Target, a bacterial DUF3303 domain-containing protein: MKKYMVIENFKPGLMEENYKVYNAKGRQFPEGLHYLNSWANTEKNICFQLMESNDEALFYEWFKKWDKFVDFELFPLD

Starting antibody Fv: VH: EVQLQQSGAELVKPGSSVKISCKTSGDTLYFTSINWVKQSHGKSLEWIGNINLDFGYTRYNQKFKGKATLTVDKSSSTAYIQLNSLTSEDSAVYYCARTDHLFPFHPNDPFDYWGQGTTLTVSS VL: DIVMTQSPASLSASVGDTVTITCRASEFVGIHLTWYQQKQGGSPQLLVYATSKLADAVPSRFSGSGSGTQFSLKINRLQPEDFGTYYCQHTYDPDPAFGGGTKLEIK

The predicted pose of the binder on its target:
């Protein structure tokens, strides 16, 4: 599978609501999108999330579910 | 120092309900959750659900929906589990356990501190 | 639902032995695998998290490894205080799940 870094910039005023939705529903990944690991900077409301998939389009399906709360950046890794 | 102190053992009749407490000390700000775990017959562990200590948001294992109700009293840093319509199959040791440093999408931290357990006996 | 399967269910070993306990997830959990130790009469205690990171005060004779769906806990030079029951757990999603446990008994 190809690896990607997802940068998740959390909107600070929406963190509590985001956490509520995440706690209730999880990440809501489409099938074929795999979480590997992540590192958070809570002071800056950023998460660096290492993921893998065979289909890059799945990332954009997932981002659409969370774009109220998060500004995403997607970086394919060699 | 983090400590989780649970209420004492309970002996109850079928059909009744019980409420078990878990008092925490040494809380951190934001995103601390209390998990509840059932241990039947001294071996298997089952996650019942969790509750956020600060905001009261809950998540339940589907198996325990309708059986368990999780609440919190933020002023006393105390979490509660209420178990309803008790049967002998509810007899177990119930643990509370802490997860700290939750952040959206970041995986849950491990259960880093556990209460001493509360033995529930439902006798016919 | 992600199901965790531990093996063996029990094992007997002598002080000084090296033992390995395994845990398999029914679905991918990455590295989000935790090990707990429960001694007789006590509550579970955190032993290893994120597959291989030792909790505070855990001796270096404990080691965890694996990724994806296959994980192991290894205990070198087994000590008397190491006997008890070991549980794996995934925390990959908001519904954590435990393995069935492995009882480690003195031979």
């Amino acid at each position: 599978m190809k690896k990607y870094m997802v940068i998740e910039n959390f909107k600070p005023g929406l963190m509590e609501e985001n956490y509520k939705v995440y706690n209730a529903k999880g990440r809501q990944f489409p099938e074929g999108l795999h979480y590997l690991n992540s590192w958070a900077n809570t002071e800056k409301n950023i998460c660096f999330q290492l993921m893998e998939s065979n289909d890059e389009a799945l990332f954009y399906e997932w981002f659409k579910k969370w774009d109220k709360f998060v500004d995403f950046e997607l970086f394919p890794l060699d | 120092e983090v400590q989780l102190q649970q209420s004492g053992a309970e002996l109850v009749k079928p059909g009744s309900s019980v409420k078990i407490s878990c008092k925490t000390s040494g809380d951190t700000l934001y995103f601390t959750s209390i998990n509840w775990v059932k241990q039947s017959h001294g071996k298997s562990l089952e996650w019942i659900g969790n509750i956020n200590l600060d905001f009261g948001y809950t998540r339940y294992n589907q198996k325990f929906k309708g059986k368990a109700t999780l609440t919190v009293d933020k002023s006393s840093s105390t979490a509660y589990i209420q178990l309803n319509s008790l049967t002998s199959e509810d007899s177990a040791v119930y643990y509370c356990a802490r997860t700290d440093h939750l952040f959206p999408f970041h995986p849950n931290d491990p259960f880093d501190y556990w209460g001493q357990g509360t033995t529930l006996t439902v006798s016919s | 639902d992600i199901v965790m399967t531990q093996s063996p269910a029990s094992l007997s070993a002598s002080v000084g032995d090296t033992v390995t306990i395994t845990c398999r997830a029914s679905e991918f959990v990455g590295i989000h695998l935790t090990w707990y130790q429960q001694k007789q009469g006590g509550s579970p205690q955190l032993l290893v998290y994120a597959t291989s990171k030792l909790a505070d005060a855990v001796p270096s004779r404990f080691s965890g490894s694996g990724s994806g769906t296959q994980f192991s806990l290894k205990i070198n030079r087994l000590q008397p205080e190491d006997f008890g029951t070991y549980y794996c757990q995934h925390t990959y999603d908001p519904d954590p799940a435990f393995g069935g446990g492995t009882k480690l008994e003195i031979k």

The site spans a helical stretch from Met15 to Lys25, the loop around Arg27, strand residues including Phe10, Tyr35 and Ser38, and the helical pair Trp62 and Trp66. Target residues carry no prefix. Antibody residues are marked H: (heavy) or L: (light) and numbered sequentially along each chain.

Nothing here has been measured: all structures and outcomes are computational predictions. Each variant is built on and compared with the parent sequence, meaning the best design so far, and substitutions carry forward only where stated.

H:F103E+L:P94A changes H:Phe103 in CDR-H3, which lies against Phe10, Met15, Ala40, Thr42 and Asn45, and L:Pro94 in CDR-L3, which touches Tyr22 and Gly26. In the presence of this pair, predicted binding appears diminished. The glutamate touches Cys47 and sits near Glu8, while the alanine keeps only Tyr22. Lost hydrophobic contact and charge repulsion are likely causes.

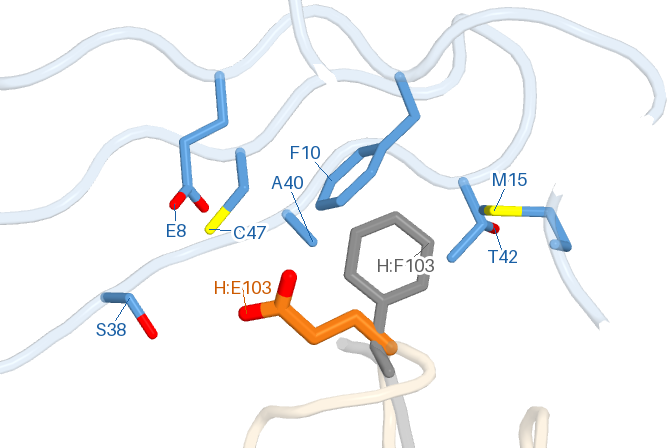
H:F103E near Glu8, Phe10 and Cys47, with the old side chain gray, the new one orange and target residues blue. Here and below, any dashes link polar atoms that lie close in one sampled model; a bond that most other predictions lack is treated as absent in the text.

In H:S33R+L:Y92N, the outgoing CDR-H1 serine grazes Tyr19, while the CDR-L3 tyrosine rests on Tyr35 and hydrogen-bonds to Arg27 through its backbone. Under this variant, interaction is predicted to be disfavoured. H:Arg33 hydrogen-bonds to Asn23 and L:Asn92 to Arg27, which may not make up for the lost aromatic contact with Tyr35.

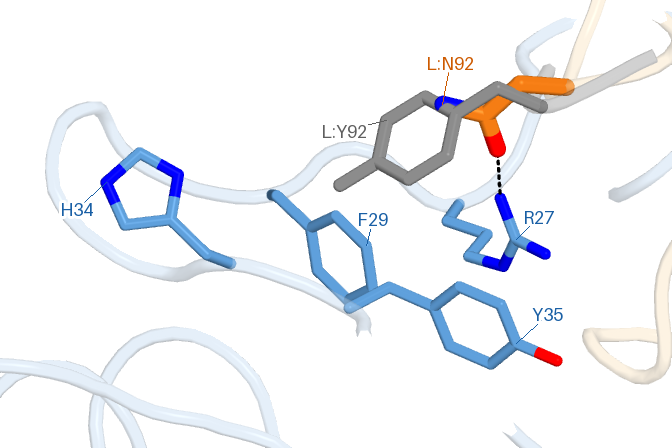
L:Y92N with Arg27, Phe29 and Tyr35.

H:N50Q+H:P104R alters a CDR-H2 asparagine just within reach of Asn23 and a CDR-H3 proline seated among Phe10, Met15, Asn18 and Tyr19. Note that this pair weakens predicted affinity. The glutamine makes only glancing contacts, the arginine keeps Met15 and Tyr19, and neighbouring H:Phe105 loses Glu8, Trp62 and Val70. The rigid proline may help position that ring.

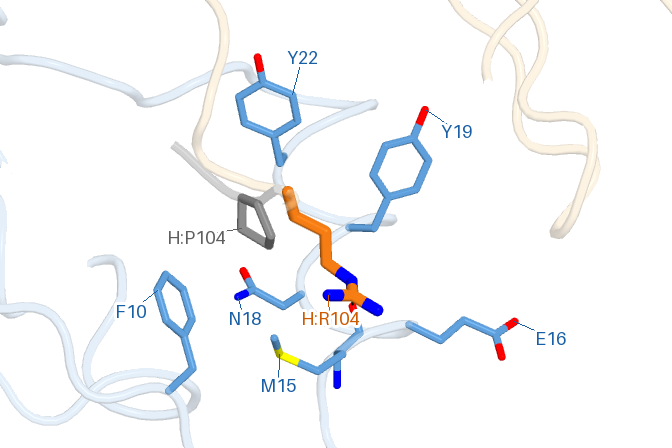
H:P104R with Phe10, Met15, Asn18 and Tyr19.

H:L102E+H:H106G falls within CDR-H3, where H:Leu102 has no stable target contact and H:His106 touches and hydrogen-bonds to Ser38. With both substitutions present, predicted binding appears enhanced, and this becomes the parent sequence. H:Glu102 only brushes Tyr19 and Asn23, but the H:Gly106 backbone hydrogen-bonds to Arg27 and Ser38, and H:Asn108 also bonds to Arg27. Glycine may let the loop settle closer, though its effect is not isolated.

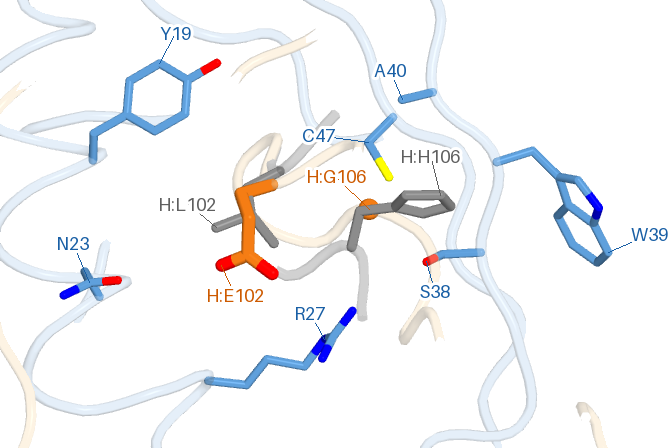
H:L102E+H:H106G with Tyr19, Asn23, Arg27 and Ser38.

H:P110R+L:H32F replaces a CDR-H3 proline with no lasting target contact and a CDR-L1 histidine that touches Tyr35 and hydrogen-bonds to the Leu36 backbone. Under this variant, interaction is predicted to be strongly favoured, making it the parent sequence. L:Phe32 lies against Arg27, Phe29 and Tyr35, while H:Arg110 finds no steady partner. Elsewhere, H:Asn50 gains a hydrogen bond to Asn23, H:His101 reaches Tyr22 and H:Phe31 reaches Met15. A phenyl ring plausibly suits the aromatic and arginine surfaces, although H:Arg110 could contribute indirectly.

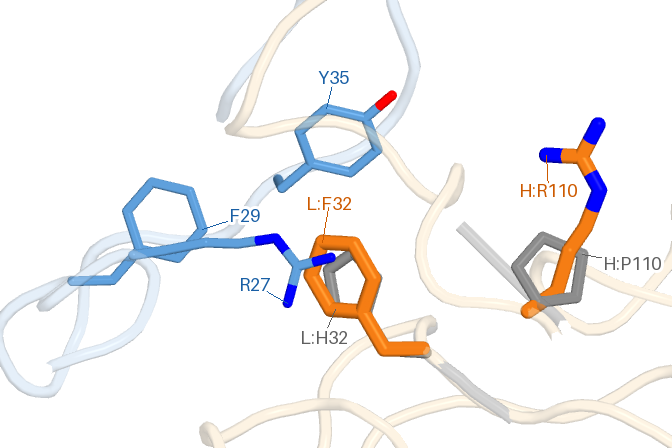
H:P110R+L:H32F with Arg27, Phe29 and Tyr35, the old binder overlaid on the new pose.

H:E102L+H:G106H restores two starting residues, at a point where H:Glu102 touches Thr42 and the H:Gly106 backbone bonds to Arg27. Note that the reversion lowers predicted affinity. The leucine engages Tyr19, Ala40 and Thr42, and the histidine adds Ser38, but L:Thr91 and L:Tyr92 lose their backbone bonds to Arg27. That network may matter more than the local gains.

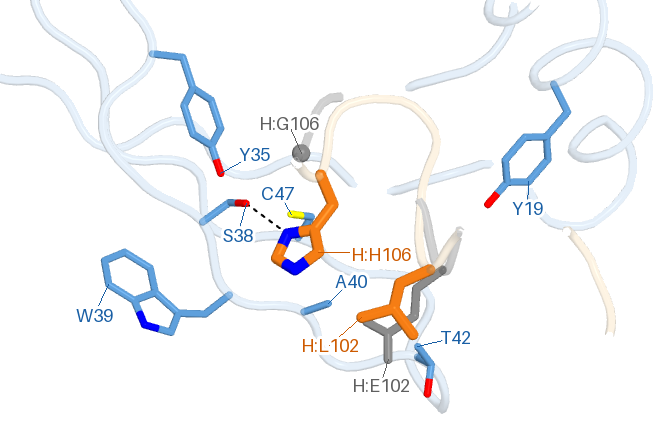
H:E102L+H:G106H with Tyr19, Ser38, Ala40 and Thr42.

H:F55W+H:H101F exchanges a CDR-H2 ring touching Glu16 and a CDR-H3 ring touching Tyr19 and Tyr22. In their presence, predicted binding appears essentially unaffected, so the parent sequence stays. H:Trp55 adds Met15, Tyr19 and a hydrogen bond to Glu16, and H:Phe101 keeps both tyrosines. H:Phe31 loses Tyr19, possibly offsetting the additions.

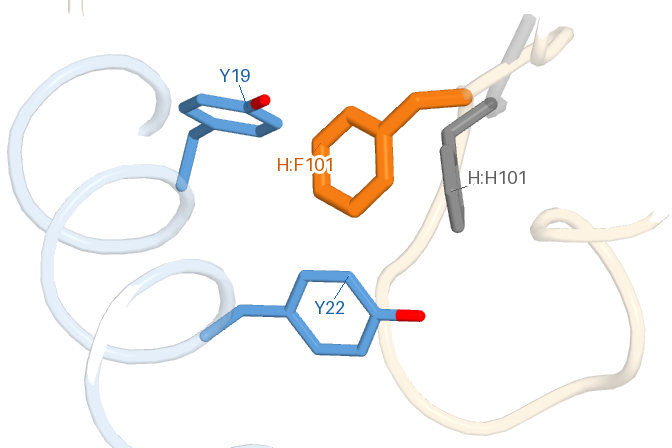
H:H101F with Tyr19 and Tyr22.

H:T99D+L:F32Y changes a CDR-H3 threonine lacking stable target contact and the phenylalanine against Arg27, Phe29 and Tyr35. Under this variant, interaction is expected to be strongly disfavoured. L:Tyr32 keeps those partners and adds a hydrogen bond to Arg27, so its contacts do not explain the drop. H:Asp99 has no steady partner but might disturb its loop, since H:His101 loses Tyr19 and Tyr22.

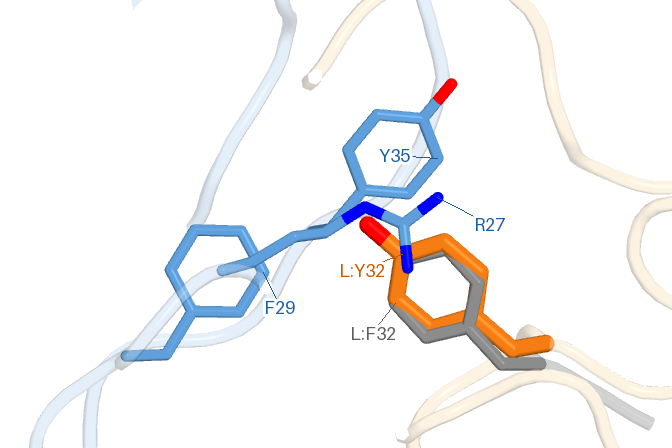
L:F32Y with Arg27, Phe29 and Tyr35.

H:F103S+L:P94R replaces the ring in the pocket around Phe10, Met15 and Ala40, and the proline now lying along Ala24, Lys25 and Gly26. Note that predicted affinity falls sharply. The serine only skims Phe10, Ala40 and Cys47, and the arginine makes no lasting contact. Both losses of nonpolar contact probably contribute.

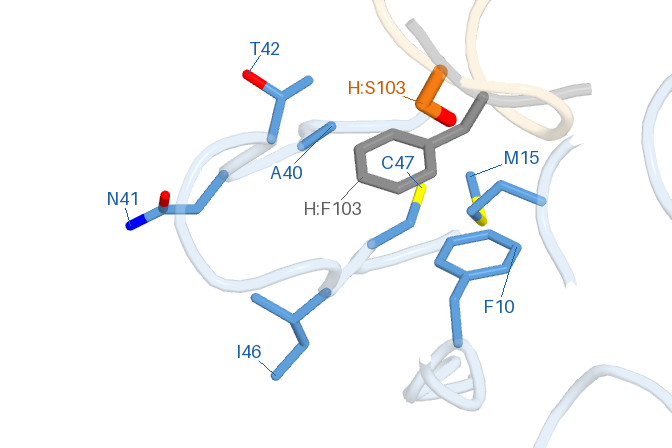
H:F103S with Phe10, Met15, Ala40 and Cys47.

In H:Y57D+H:F105Y, the original CDR-H2 tyrosine hydrogen-bonds to Glu16 and touches Lys20, while the phenylalanine sits among Glu8, Phe10, Trp62 and Trp66. In the presence of this pair, predicted binding appears greatly diminished. The complex cannot be modelled reliably, so contacts offer no explanation. On chemical grounds, aspartate could repel Glu16, and a hydroxyl may fit the aromatic pocket poorly.

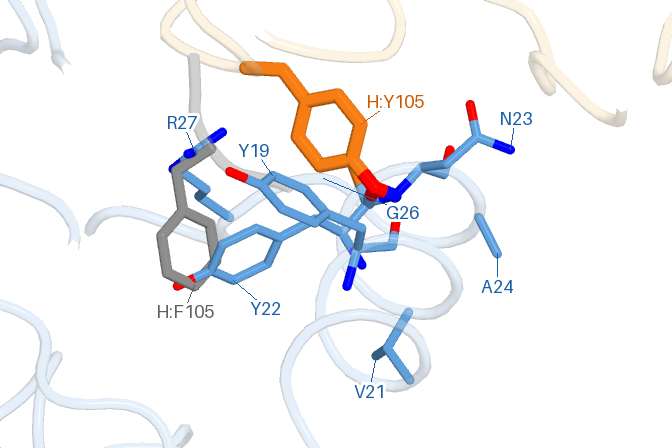
H:F105Y with Tyr19, Tyr22 and Arg27.

H:F103P+H:G106Y alters the ring between Phe10, Met15 and Ala40, along with the glycine bonded to Arg27. Under this variant, modelled interaction is strongly disfavoured. H:Pro103 retains only Phe10. H:Tyr106 keeps the backbone bond and touches Ser38, but H:Phe105 loses its own bond to Arg27. An underfilled pocket and a reshaped loop are both plausible causes.

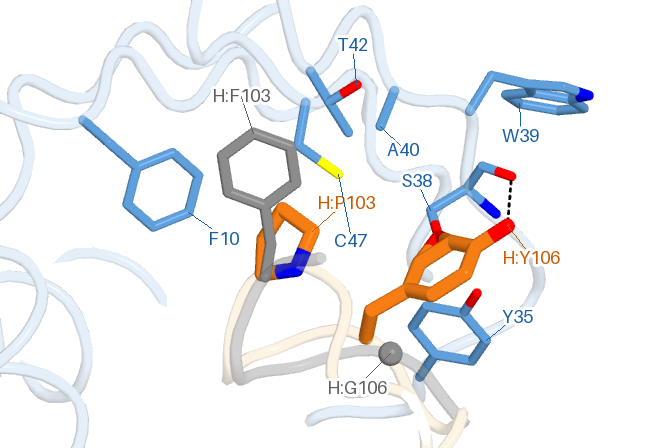
H:F103P+H:G106Y with Phe10, Ser38 and Ala40.

H:F31A+H:D109E changes a CDR-H1 ring spanning Met15, Glu16 and Tyr19, and a CDR-H3 aspartate with a hydrogen bond to Tyr22 and a salt bridge to Arg27. Note that this greatly weakens predicted affinity. The alanine reaches only Tyr19, and the glutamate keeps Tyr22 but loses the salt bridge. Reduced helix coverage and an overlong acidic side chain may each play a part.

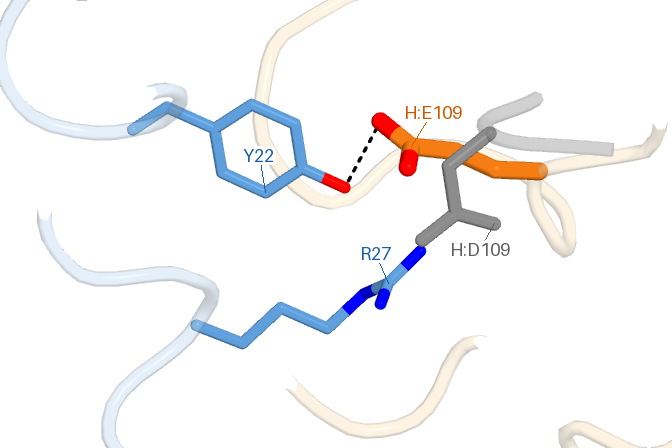
H:D109E with Tyr22 and Arg27.

H:F31M+H:F103V puts aliphatic side chains in place of two rings, one on Met15, Glu16 and Tyr19, the other in the Phe10 and Ala40 pocket. With these present, predicted binding appears much diminished. H:Met31 keeps only Tyr19 and H:Val103 only Phe10, suggesting that size and shape matter as well as hydrophobicity.

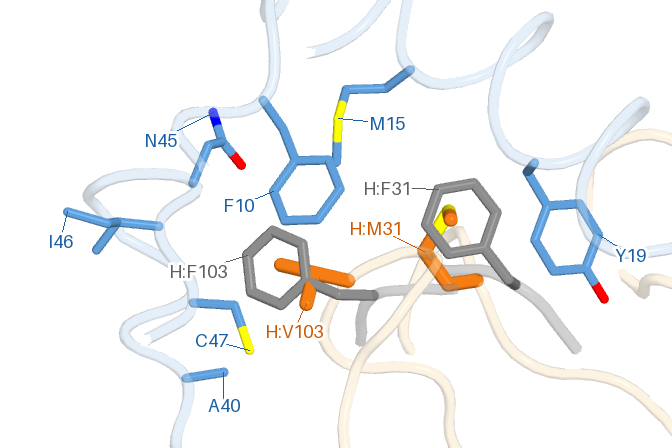
H:F31M+H:F103V with Phe10, Met15, Tyr19 and Ala40.

H:F31H+H:G106F replaces the same helix-facing ring and the glycine whose backbone binds Arg27. Under this variant, interaction is predicted to be heavily disfavoured. H:Phe106 keeps that bond and adds Ser38, Trp39, Ala40 and Cys47, while H:His31 touches only Tyr19. Lost contact with Met15 and Glu16, or strain from replacing glycine, may outweigh the added surface.

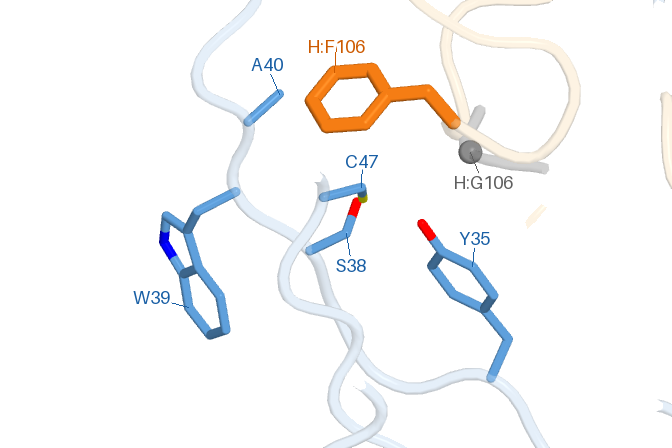
H:G106F with Ser38, Trp39, Ala40 and Cys47.

H:P104W+H:F105H changes the proline now touching Phe10 and Tyr22, and the ring among Glu8, Phe10, Trp62 and Trp66. Note that computed affinity drops steeply. The tryptophan lies against Met15, Asn18 and Tyr19 instead, and the histidine loses Glu8 and Trp62. Bulk at one position and a smaller, polar ring at the next probably spoil the loop's fit.

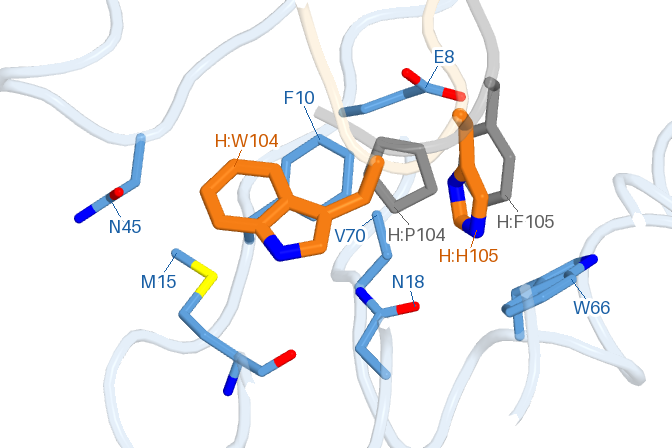
H:P104W+H:F105H with Phe10, Met15, Asn18 and Trp66.

H:F55Y+L:I31Y substitutes a phenylalanine resting on Glu16 and a CDR-L1 isoleucine resting on Tyr35. In the presence of the two tyrosines, predicted binding appears greatly diminished. H:Tyr55 keeps Glu16, L:Tyr31 shifts to Leu36, and H:Asn50 loses its bond to Asn23. These modest changes do not readily explain so large an effect.

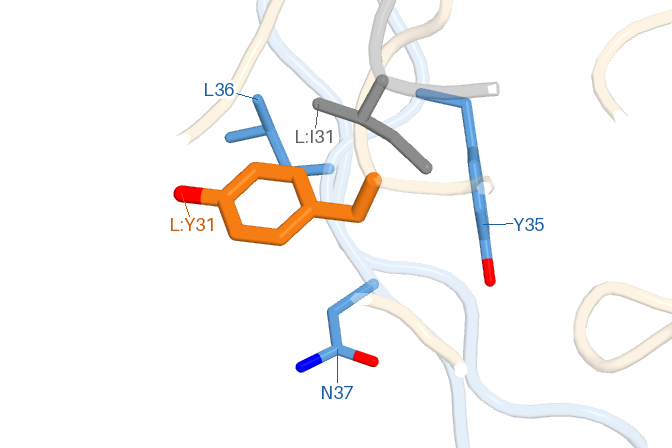
L:I31Y with Tyr35, Leu36 and Asn37.

H:P107A+H:D109Y alters the CDR-H3 proline against Tyr35 and the aspartate that holds Tyr22 and Arg27. Under this variant, interaction is expected to be strongly disfavoured. The alanine merely grazes Tyr35 and Ser38, and the tyrosine scarcely reaches Arg27. Losing the aspartate's polar bonds together with the proline contact is the likely reason.

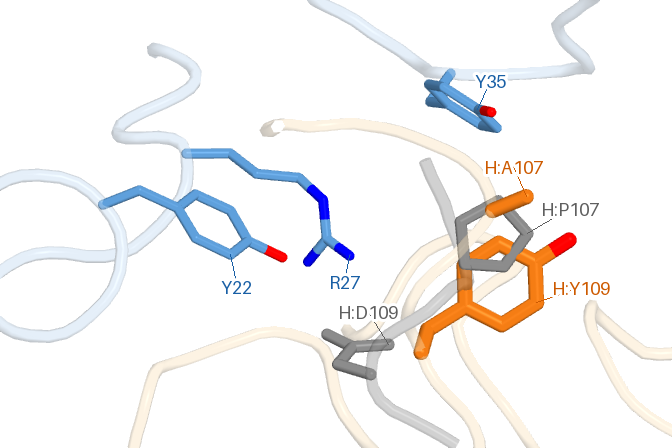
H:P107A+H:D109Y with Tyr22, Arg27 and Tyr35.

The best design overall carries H:L102E+H:H106G+H:P110R+L:H32F. Its interface is confidently modelled, and its predicted binding is far better than that of the starting Fv.

Final sequence: VH: EVQLQQSGAELVKPGSSVKISCKTSGDTLYFTSINWVKQSHGKSLEWIGNINLDFGYTRYNQKFKGKATLTVDKSSSTAYIQLNSLTSEDSAVYYCARTDHEFPFGPNDRFDYWGQGTTLTVSS VL: DIVMTQSPASLSASVGDTVTITCRASEFVGIFLTWYQQKQGGSPQLLVYATSKLADAVPSRFSGSGSGTQFSLKINRLQPEDFGTYYCQHTYDPDPAFGGGTKLEIK

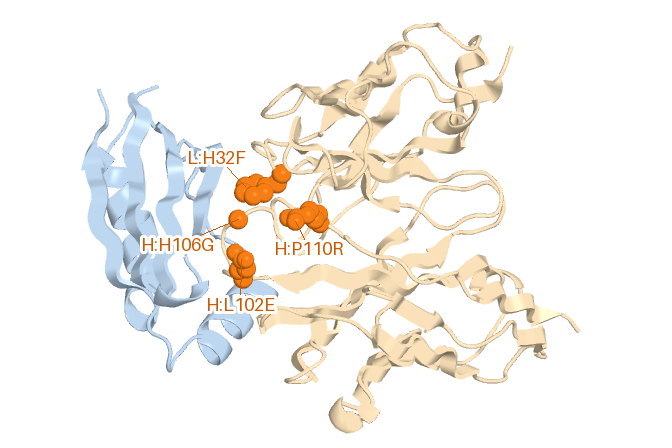
The final complex, with the target pale blue, the binder pale orange and side chains that differ from the start as orange spheres.

The predictions favour a binder that fills this target's hydrophobic patches with aromatic rings and surrounds Arg27 with polar partners. Because substitutions come in pairs, preferences at single positions are inferences. In CDR-H3, H:Phe103 fills the pocket at Phe10, Met15 and Ala40, H:Phe105 meets Trp62 and Trp66, and compact H:Pro104 sits between them. Outside that loop, H:Phe31 covers the Met15 to Tyr19 helix, and L:Phe32 covers Arg27, Phe29 and Tyr35, with nonpolar L:Ile31 and H:Pro107 also on Tyr35.

Around Arg27, the favoured arrangement combines a salt bridge from H:Asp109 with backbone bonds from H:Phe105, H:Gly106, L:Thr91 and L:Tyr92. H:Gly106 with H:Glu102 is preferred over the starting pair in both backgrounds tested, while H:F55W+H:H101F is tolerated. The predictions argue against small or charged replacements for H:Phe103, polar rings in place of H:Phe105, bulk in place of H:Pro104 or H:Gly106, and trading the Arg27 network for extra contacts elsewhere.